The target is ALKBH2, a DNA oxidative demethylase that repairs alkylated bases.

Target sequence: MAVQGGGMDRFLVKPDPGDLGAGGEESAPSGGASGGQPSPNWRHLRAQGLNCDYTVLFGKAEADEIFRELEQEVEYFTGALAKVQVFGKWHSVPRKQATYGDAGLTYTFSGLTLTPKPWIPVLERVRDRVCRVTGQSFNFVLINRYKDGCDHIGEHRDDERELAPGSPIASVSFGACRDFLFRHKDSRGKRPRQTVEVVRLQLAHGSLLMMNHPTNAHWYHSLPIRKKVLAPRVNLTFRKILHTKK

Its binding site is a stretch of strands and loops, which a 66-residue minibinder meets mainly with its first helix and its first and third strands.

Starting binder: QLEKVEEDAKFLALALKQSYYYKYFGDDDDPSDDDENAVTFRTEYLGYTIYITFTPSGRARLRIVQ

In silico complex, binder last:
């Protein structure tokens, strides 16, 4: 029985209520005007403290080529660490991770410090495309590989303490399309301070999600389990990390 | 080989922080970082036992023994 088989794909094409209600097709702006870089079709996600922009940045053929190279070239650290024990129970480690970046950088979370690997050509290719399209520069990437829909990432906020002030996080996705959720911090828990609607996206193959300030101060994000997804996804979250002067 | 185990343990801590930490330290307003409130994950890797301890304030500690 095909239960809601197409329902999740509709999240990629939410019309703005204004676009549909304000007279349909008034006219799309004719392309980007700034030199040799055409403007993407951005979808702007705005809510209480949410400030994100989404586009499909790479066409299918180019995205397929990049995904193949990522699968061949990225070295993941947690490949042999499959499970952990807590309170006497075993849990799987729900994805693989890697970090790459400029020489001399470190990435700190929860008091622990990671040293990124040097850039490789496929990562530089994606980084440079994002830079050309957004005007933003990045010196670090955290990579997450989800082998199938049973792999996931729980609700969290990224640690902003080492990010350059005001810099966005650029999330580029390849492979399987996955659901991605934003939940407002005040809507979490047993006694939420507000009722704020969850914002849902589908992060498509070749897509870019820009998470701009102040999104991470107000919203948790997650990639939930989707057992019907059988193919892998690789996500690149580019960041601009402050250099630690010796 | 210990340097590899230490680096891999940090990646494991990152994965666990983003996947399981908020399950154990949900929305309760407990400011205490007492050891009784900490949650420890354990695994075996390359002949070492790795312990990763998270506190309610979000700090992590690694303990690696052979």
């Amino acid at each position: 029985m095909a239960v809601q088989g197409g329902g999740m794909d509709r999240f990629l094409v939410k019309p703005d209520p204004g676009d549909l209600g304000a007279g349909g097709e008034e006219s799309a702006p004719s392309g980007g005007a700034s030199g040799g870089q055409p403007s993407p079709n951005w979808r702007h996600l705005r809510a209480q403290g949410l400030n994100c922009d989404y586009t499909v940045l790479f066409g299918k053929a180019e995205a397929d080529e990049i995904f193949r190279e990522l699968e061949q070239e990225v070295e993941y650290f947690t490949g042999a660490l499959a499970k952990v024990q807590v309170f006497g129970k075993w849990h799987s480690v729900p994805r693989k991770q890697a970090t790459y970046g400029d020489a001399g950088l470190t990435y700190t979370f929860s008091g622990l410090t990671l040293t990124p690997k040097p850039w490789i050509p496929v990562l530089e290719r994606v980084r440079d495309r994002v830079c050309r399209v957004t005007g933003q520069s990045f010196n670090f990437v955290l990579i997450n590989r989800y082998k199938d829909g049973c792999d996931h990432i729980g609700e969290h906020r990224d640690d902003e303490r080492e990010l350059a002030p005001g810099s966005p996080i650029a999330s580029v996705s390849f492979g399987a399309c996955r659901d991605f959720l934003f939940r407002h911090k005040d809507s979490r828990g047993k006694r939420p301070r507000q009722t704020v609607e969850v914002v849902r996206l589908q992060l498509a193959h070749g897509s870019l999600l820009m998470m701009n300030h102040p999104t991470n101060a107000h919203w948790y994000h997650s990639l939930p389990i989707r057992k019907k997804v059988l193919a892998p996804r690789v996500n690149l979250t580019f960041r601009k990390i402050l250099h630690t002067k010796k | 080989q210990l340097e590899k185990v230490e680096e891999d343990a940090k990646f494991l801590a990152l994965a666990l922080k983003q996947s399981y930490y908020y399950k154990y330290f949900g929305d309760d307003d407990d400011p205490s970082d007492d050891d009784e409130n900490a949650v420890t994950f354990r695994t075996e890797y390359l002949g070492y036992t790795i312990y990763i301890t998270f506190t309610p304030s979000g700090r992590a500690r690694l303990r690696i023994v052979q």

All structures here are computed, and each change in binding is a prediction rather than a measurement. Every step edits the reference, the best design so far. Residues numbered up to 66 are the binder's, and all higher numbers mentioned are the target's.

## Step 1

What do the helix edits F11Y, K17H and S19D do together with the loop edit D27E?

Predicted affinity barely moves. Tyr11 adds a hydrogen bond to the target's Thr99 but leaves Gln97, His17 keeps the bond to Ser110, and Asp19 forms a salt bridge with Arg95. However, Glu27 gives up the salt bridge to Arg188, and Tyr20 its bond to the Ser92 backbone. Gains and losses may cancel.

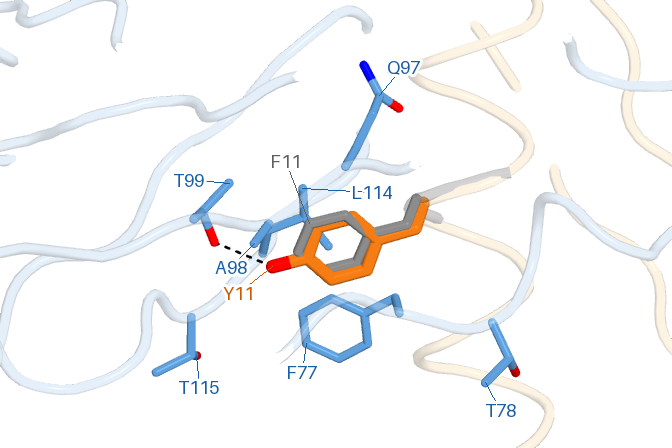
F11Y near the target's Phe77 and Thr99, with the old side chain gray, the new one orange and target residues blue. Here and below, any dashes link polar atoms that lie close in one sampled model; the discussion ignores those that don't recur across predictions.

## Step 2

How does the binder fare with E7T, Y20R and D27S?

The predicted effect is strongly negative, and no reliable complex emerges. Glu7 only grazes the target, but the reference's Tyr20 rests on His91 and Asp27 pairs with Arg188. Losing that ring and that charge could both matter.

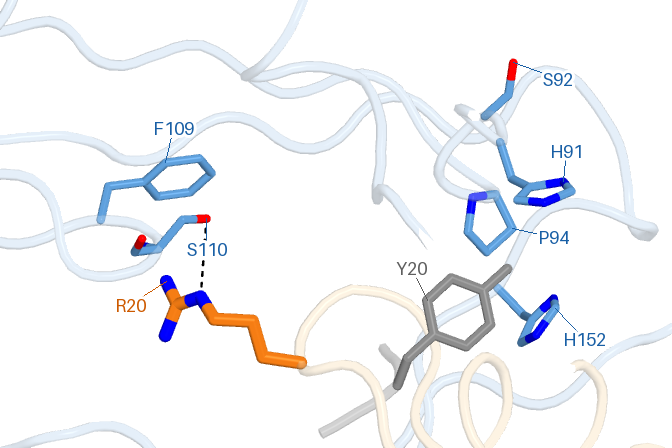
Y20R beside the target's His91, Ser92 and Pro94.

## Step 3

What follows from L12N and Q18M in the helix, with R42K in the first strand?

Predicted affinity falls sharply, leaving the binder's position uncertain. Leu12 normally sits against the target's Leu81, Val84 and Val93, a greasy patch that probably suits asparagine poorly. Methionine cannot reproduce Gln18's bonds to Arg95 and Gln97, while lysine shortens Arg42, a partner of Gln85.

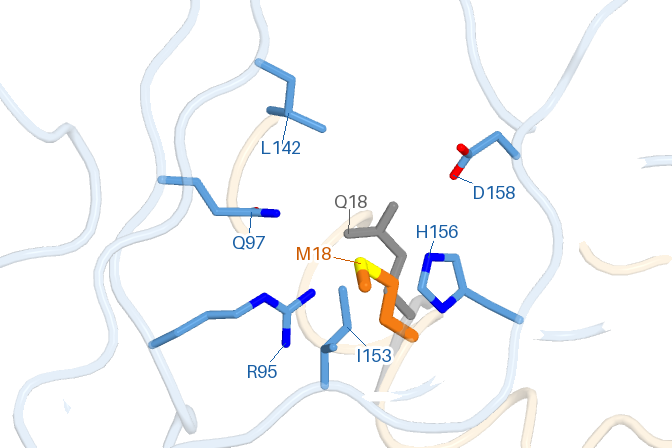
Q18M, laid onto the reference's pose, near the target's Arg95, Gln97 and His156.

## Step 4

What about L16K in the helix, plus R42F and Y45H in the first strand?

These are predicted to weaken binding severely, with no dependable placement. In the reference, Leu16 touches the target's Val84 and Tyr45 touches Leu81, so a charge and a smaller polar ring may be unwelcome there. Phenylalanine also lacks Arg42's polar tip.

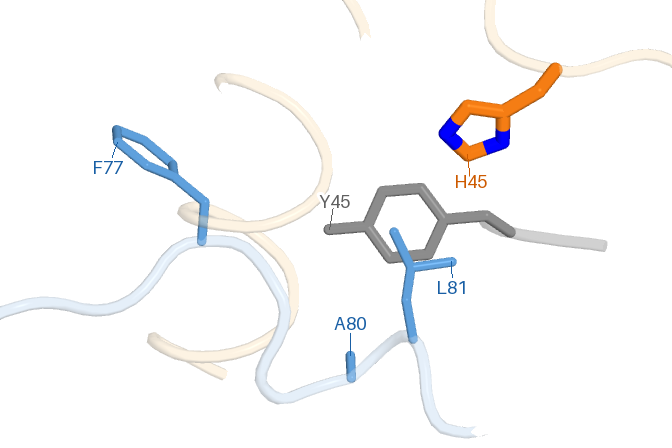
Y45H, laid onto the reference's pose, beside the target's Phe77, Ala80 and Leu81.

## Step 5

How do D8E, A13L, E44M and R59M affect binding?

The predicted effect is about neutral. In the helix, Glu8 reaches the target's Thr78 backbone and Leu13 adds Leu112 to its Phe109 contact. Strand positions 44 and 59 hardly engage before or after. Gly58 and Ala60 lose their backbone bonds to Ser110, perhaps offsetting the gains.

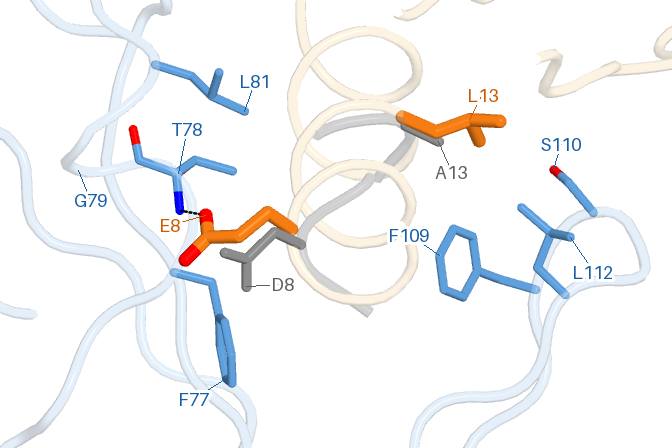
D8E and A13L with the target's Phe77, Thr78, Phe109 and Leu112.

## Step 6

What happens when the helix takes F11Q, A13E and L14A?

The set is predicted to impair binding greatly, and no trustworthy arrangement is found. The reference's Phe11 lies against the target's Phe77 and Leu114, Ala13 against Phe109, and Leu14 against Phe109 and Leu142. Making this face more polar and less bulky probably undermines its hydrophobic fit.

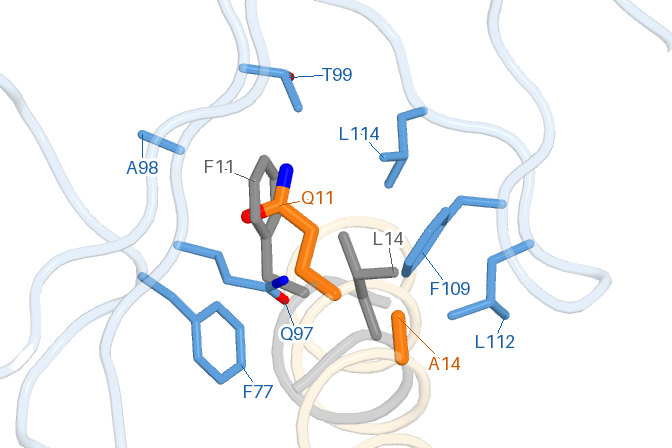
F11Q and L14A among the target's Phe77, Gln97, Phe109 and Leu114.

## Step 7

Where do E7Q, F11L and Q18H, all in the helix, lead?

Predicted affinity rises, and this design becomes the reference. Gln7 remains peripheral. Leu11 keeps the target's Phe77, Gln97 and Leu114 but releases Ala98 and Thr99. His18 loses the bonds to Arg95 and Gln97 while retaining Ile153, His156 and the backbone bond to Gly154. Nearby, Lys10 gains packing against Leu112 and Thr113. The contacts do not clearly explain the gain, but they suggest position 11 needs no aromatic ring.

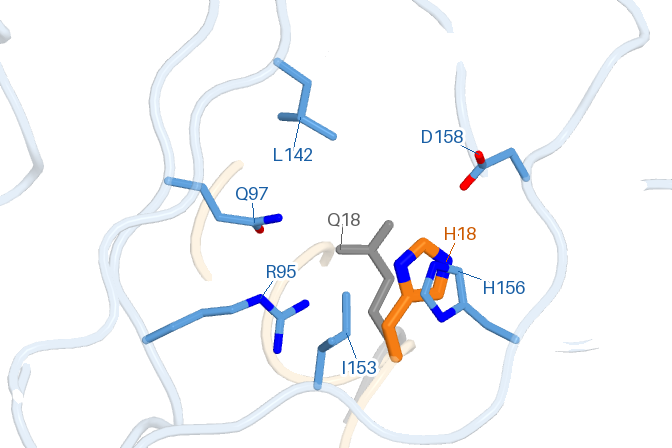
Q18H near the target's Arg95, Gln97, Ile153 and His156.

## Step 8

What comes of A15I, Y22N and D27E?

Predicted binding is essentially unchanged. In the helix, Ile15 trades alanine's backbone bonds to the target's Arg95 and Gln97 for broad packing against Phe77 and the stretch from Val93 to Gln97. Position 22 stays marginal, and Glu27 preserves the Arg188 salt bridge. More contact need not mean higher predicted affinity.

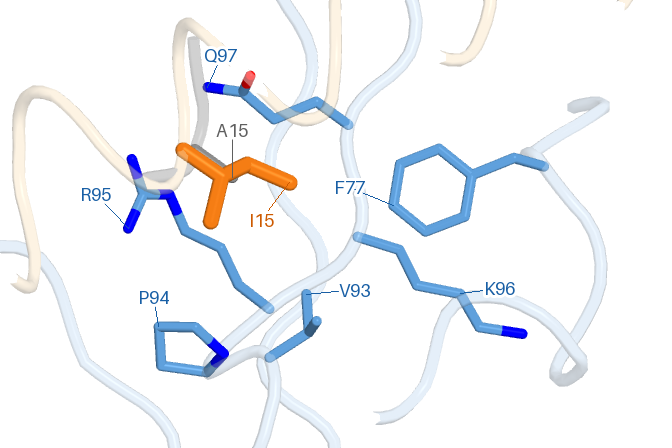
A15I against the target's Phe77, Val93, Pro94 and Gln97.

## Step 9

How does the design respond to Y20Q, R42E, E44S and A60D?

Predicted affinity falls steeply, and the model cannot settle the binder's location. Glutamine removes the Tyr20 ring from the target's His91 and Pro94. In the strands, Asp60 brings a charge to where alanine meets Leu112, and Glu42 reverses one beside Gln85. Any of these might contribute, whereas Glu44 has little contact to lose.

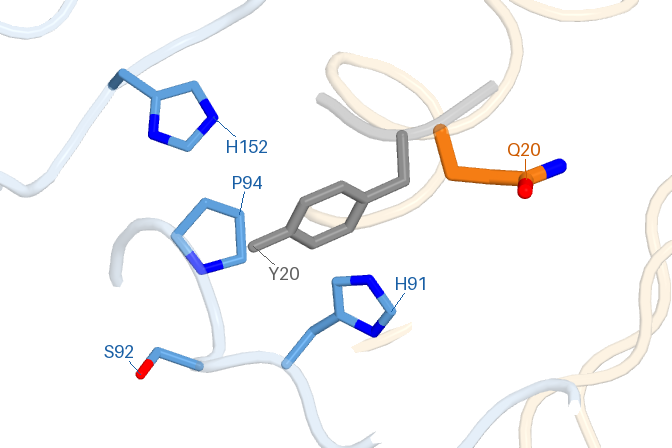
Y20Q, laid onto the reference's pose, near the target's His91, Ser92 and Pro94.

## Step 10

What is the result of the helix edits K10Y, S19A, Y20W and Y24F?

They are predicted to weaken binding. Tyr10 keeps lysine's packing but loses its bond to the target's Thr113 backbone. Ala19 cannot make serine's bonds to Arg95 and His152, and Trp20 holds only His91, releasing Ser92 and Pro94. Phe24 settles against Val86 and Phe87, apparently too little to repay the lost hydrogen bonds.

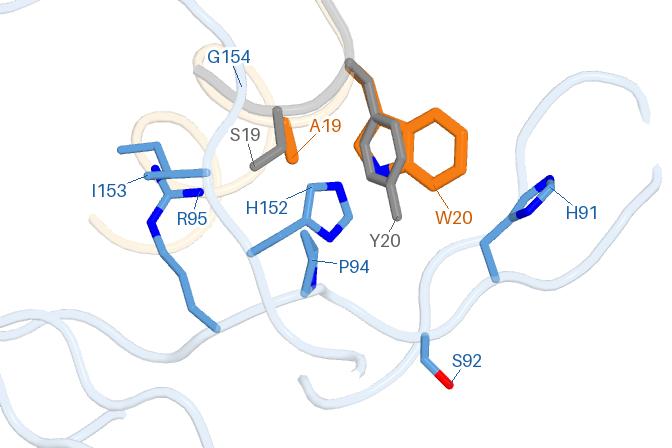
Y20W and S19A with the target's His91, Ser92, Arg95 and His152.

## Step 11

What does A15I do alongside K23E and the loop edit P31D?

The predicted effect is negligible. Ile15 again spreads across the target's Phe77 and Val93 through Gln97, while positions 23 and 31 make no lasting contact in either form. Ser19 slips off Pro94 and Tyr45 off Ala80, which may counter the added packing.

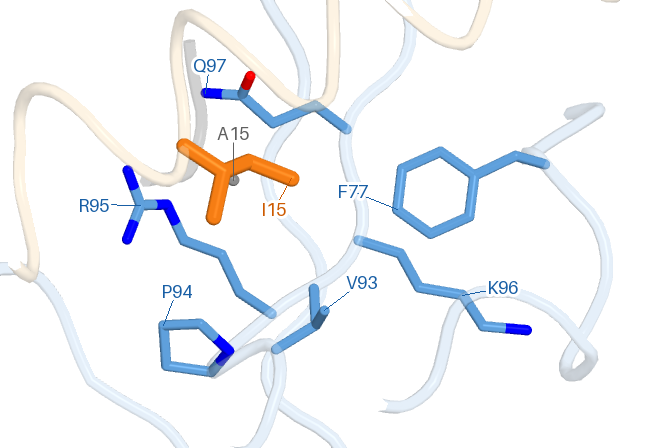
A15I beside the target's Phe77, Val93 and Arg95.

## Step 12

How do K17Q, S19I and R42A play out?

The predicted effect is negative. Gln17 still bonds to the target's Ser110, and Ala42 retains the backbone pairing with Gln85. Ile19 gains Ile153 but loses serine's bonds to Arg95 and His152. Taken with Asp19 and Ala19 earlier, this suggests that position 19 prefers a polar partner for Arg95.

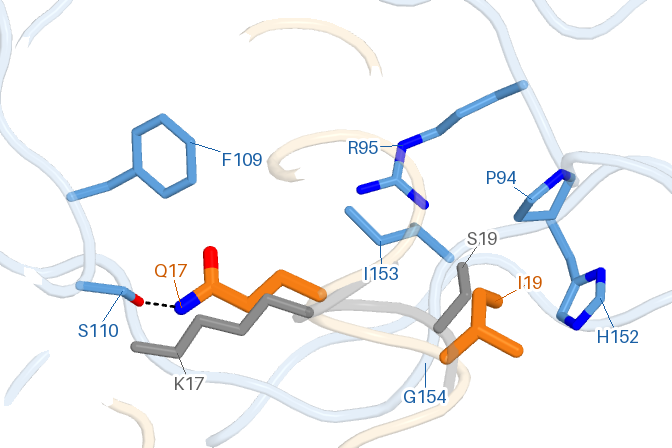
S19I and K17Q near the target's Arg95, Ser110 and His152.

## Step 13

What if A15I, Y22N and K23E are combined with the loop edit L46S?

The combination is predicted to improve binding and becomes the reference. Ile15 covers much the same patch as before, while Asn22, Glu23 and Ser46 only brush the target. Tyr45 gains bonds to the Thr78 and Gly79 backbone and Tyr24 to His91, although Lys17 releases Ser110. Only L46S is previously untried, and it may help its neighbour Tyr45 settle, but it is never tested alone.

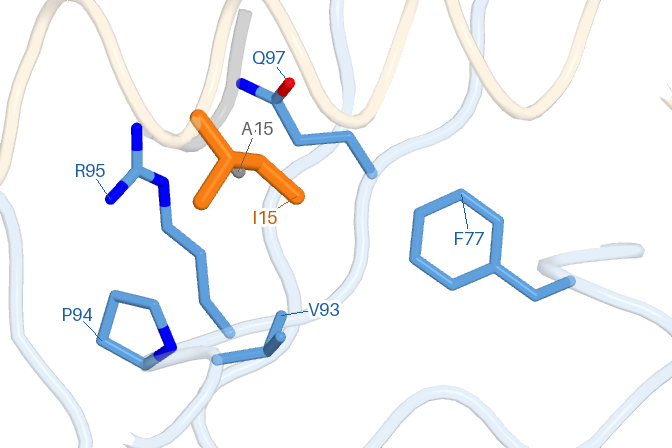
A15I with the target's Phe77, Pro94, Arg95 and Gln97.

## Step 14

What do Y20M, E23M and the third-strand edit G58K bring?

Predicted affinity falls. Met20 touches the target's Val84 and His91 but abandons Ser92 and Pro94. Met23 makes no stable contact, and Lys58 keeps the backbone bond to Ser110. Tyr24 and Tyr45 also lose their new hydrogen bonds, so the cost may be spread across the interface.

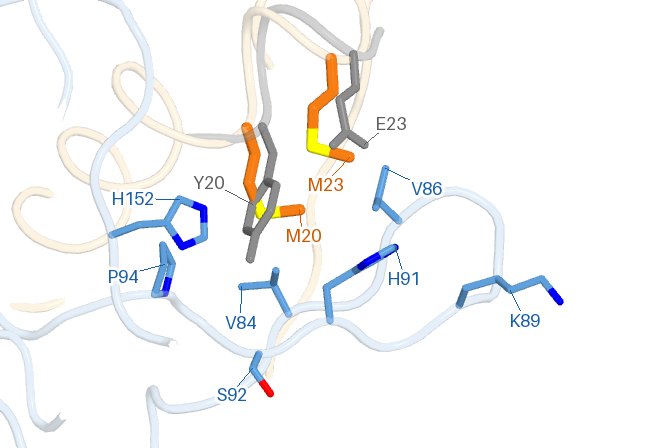
Y20M and E23M near the target's Lys89, His91, Ser92 and Pro94.

## Step 15

How does the binder do with I15L, E23M and E44D?

These are predicted to impair binding heavily. Leu15 loses the target's Phe77, though it regains backbone bonds to Arg95 and Gln97. Met23 and Asp44 scarcely participate. Leu14 leaves Gln97, and Tyr45 loses its Thr78 bond. Isoleucine's shape may fit better here, but these modest shifts do not account for so large a drop.

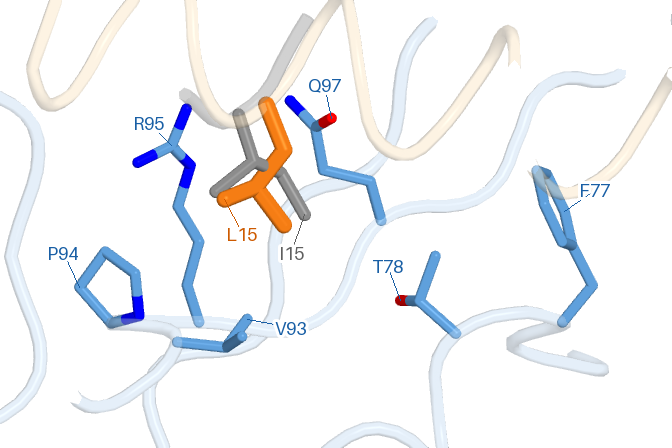
I15L beside the target's Phe77, Val93 and Gln97.

## Step 16

What is the effect of L12F, Y20A, N22L and A60V?

The predicted effect is strongly negative. Ala20 loses all of tyrosine's contacts, Leu22 makes none, and Ser19 parts from the target's Arg95. Phe12 adds Phe77 and Val60 adds packing against Ser110, yet their bulk might strain the fit. Removing the Tyr20 ring is a likely contributor.

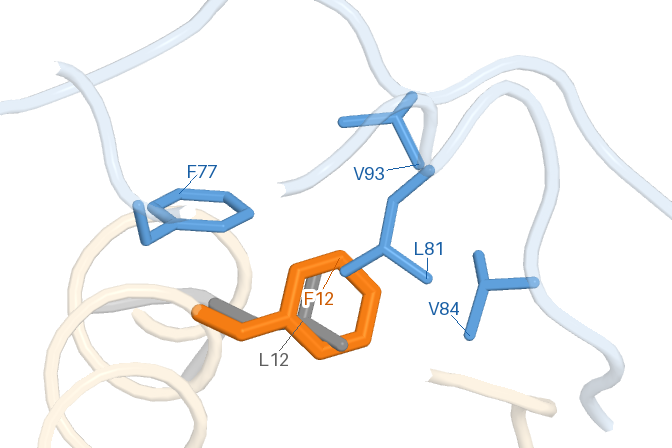
L12F among the target's Phe77, Leu81, Val84 and Val93.

## What the target wants

The best design comes from step 13 and carries E7Q, F11L, A15I, Q18H, Y22N, K23E and L46S. Its modelled interface is confident, and its predicted affinity is far above that of the starting binder.

Final binder: QLEKVEQDAKLLALILKHSYYNEYFGDDDDPSDDDENAVTFRTEYSGYTIYITFTPSGRARLRIVQ

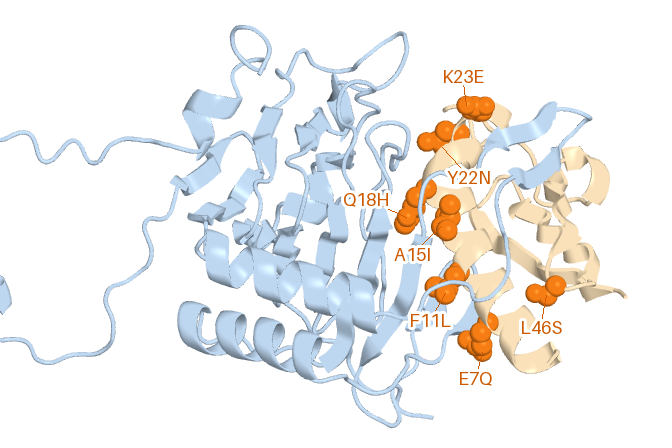
The final complex, with the target pale blue, the binder pale orange and side chains that differ from the start as orange spheres.

The predictions favor a hydrophobic helix face: Leu11 and Ile15 against the target's Phe77, Leu12 and Leu16 against Val84, and Ala13 and Leu14 against Phe109. Further along, they favor His18 against Ile153 and His156, a polar residue at 19 for Arg95, and Tyr20 across His91, Ser92 and Pro94. In the best design, Tyr24 and Tyr45 both pack and hydrogen-bond, while the strands pair backbone to backbone through Arg42 with Gln85 and Ala60 with Ser110.

The predictions argue against polar or charged replacements on the hydrophobic face, nonpolar residues at 19, and any of the tested substitutes for Tyr20 or Arg42. Because edits always come in groups, each of these preferences is an inference.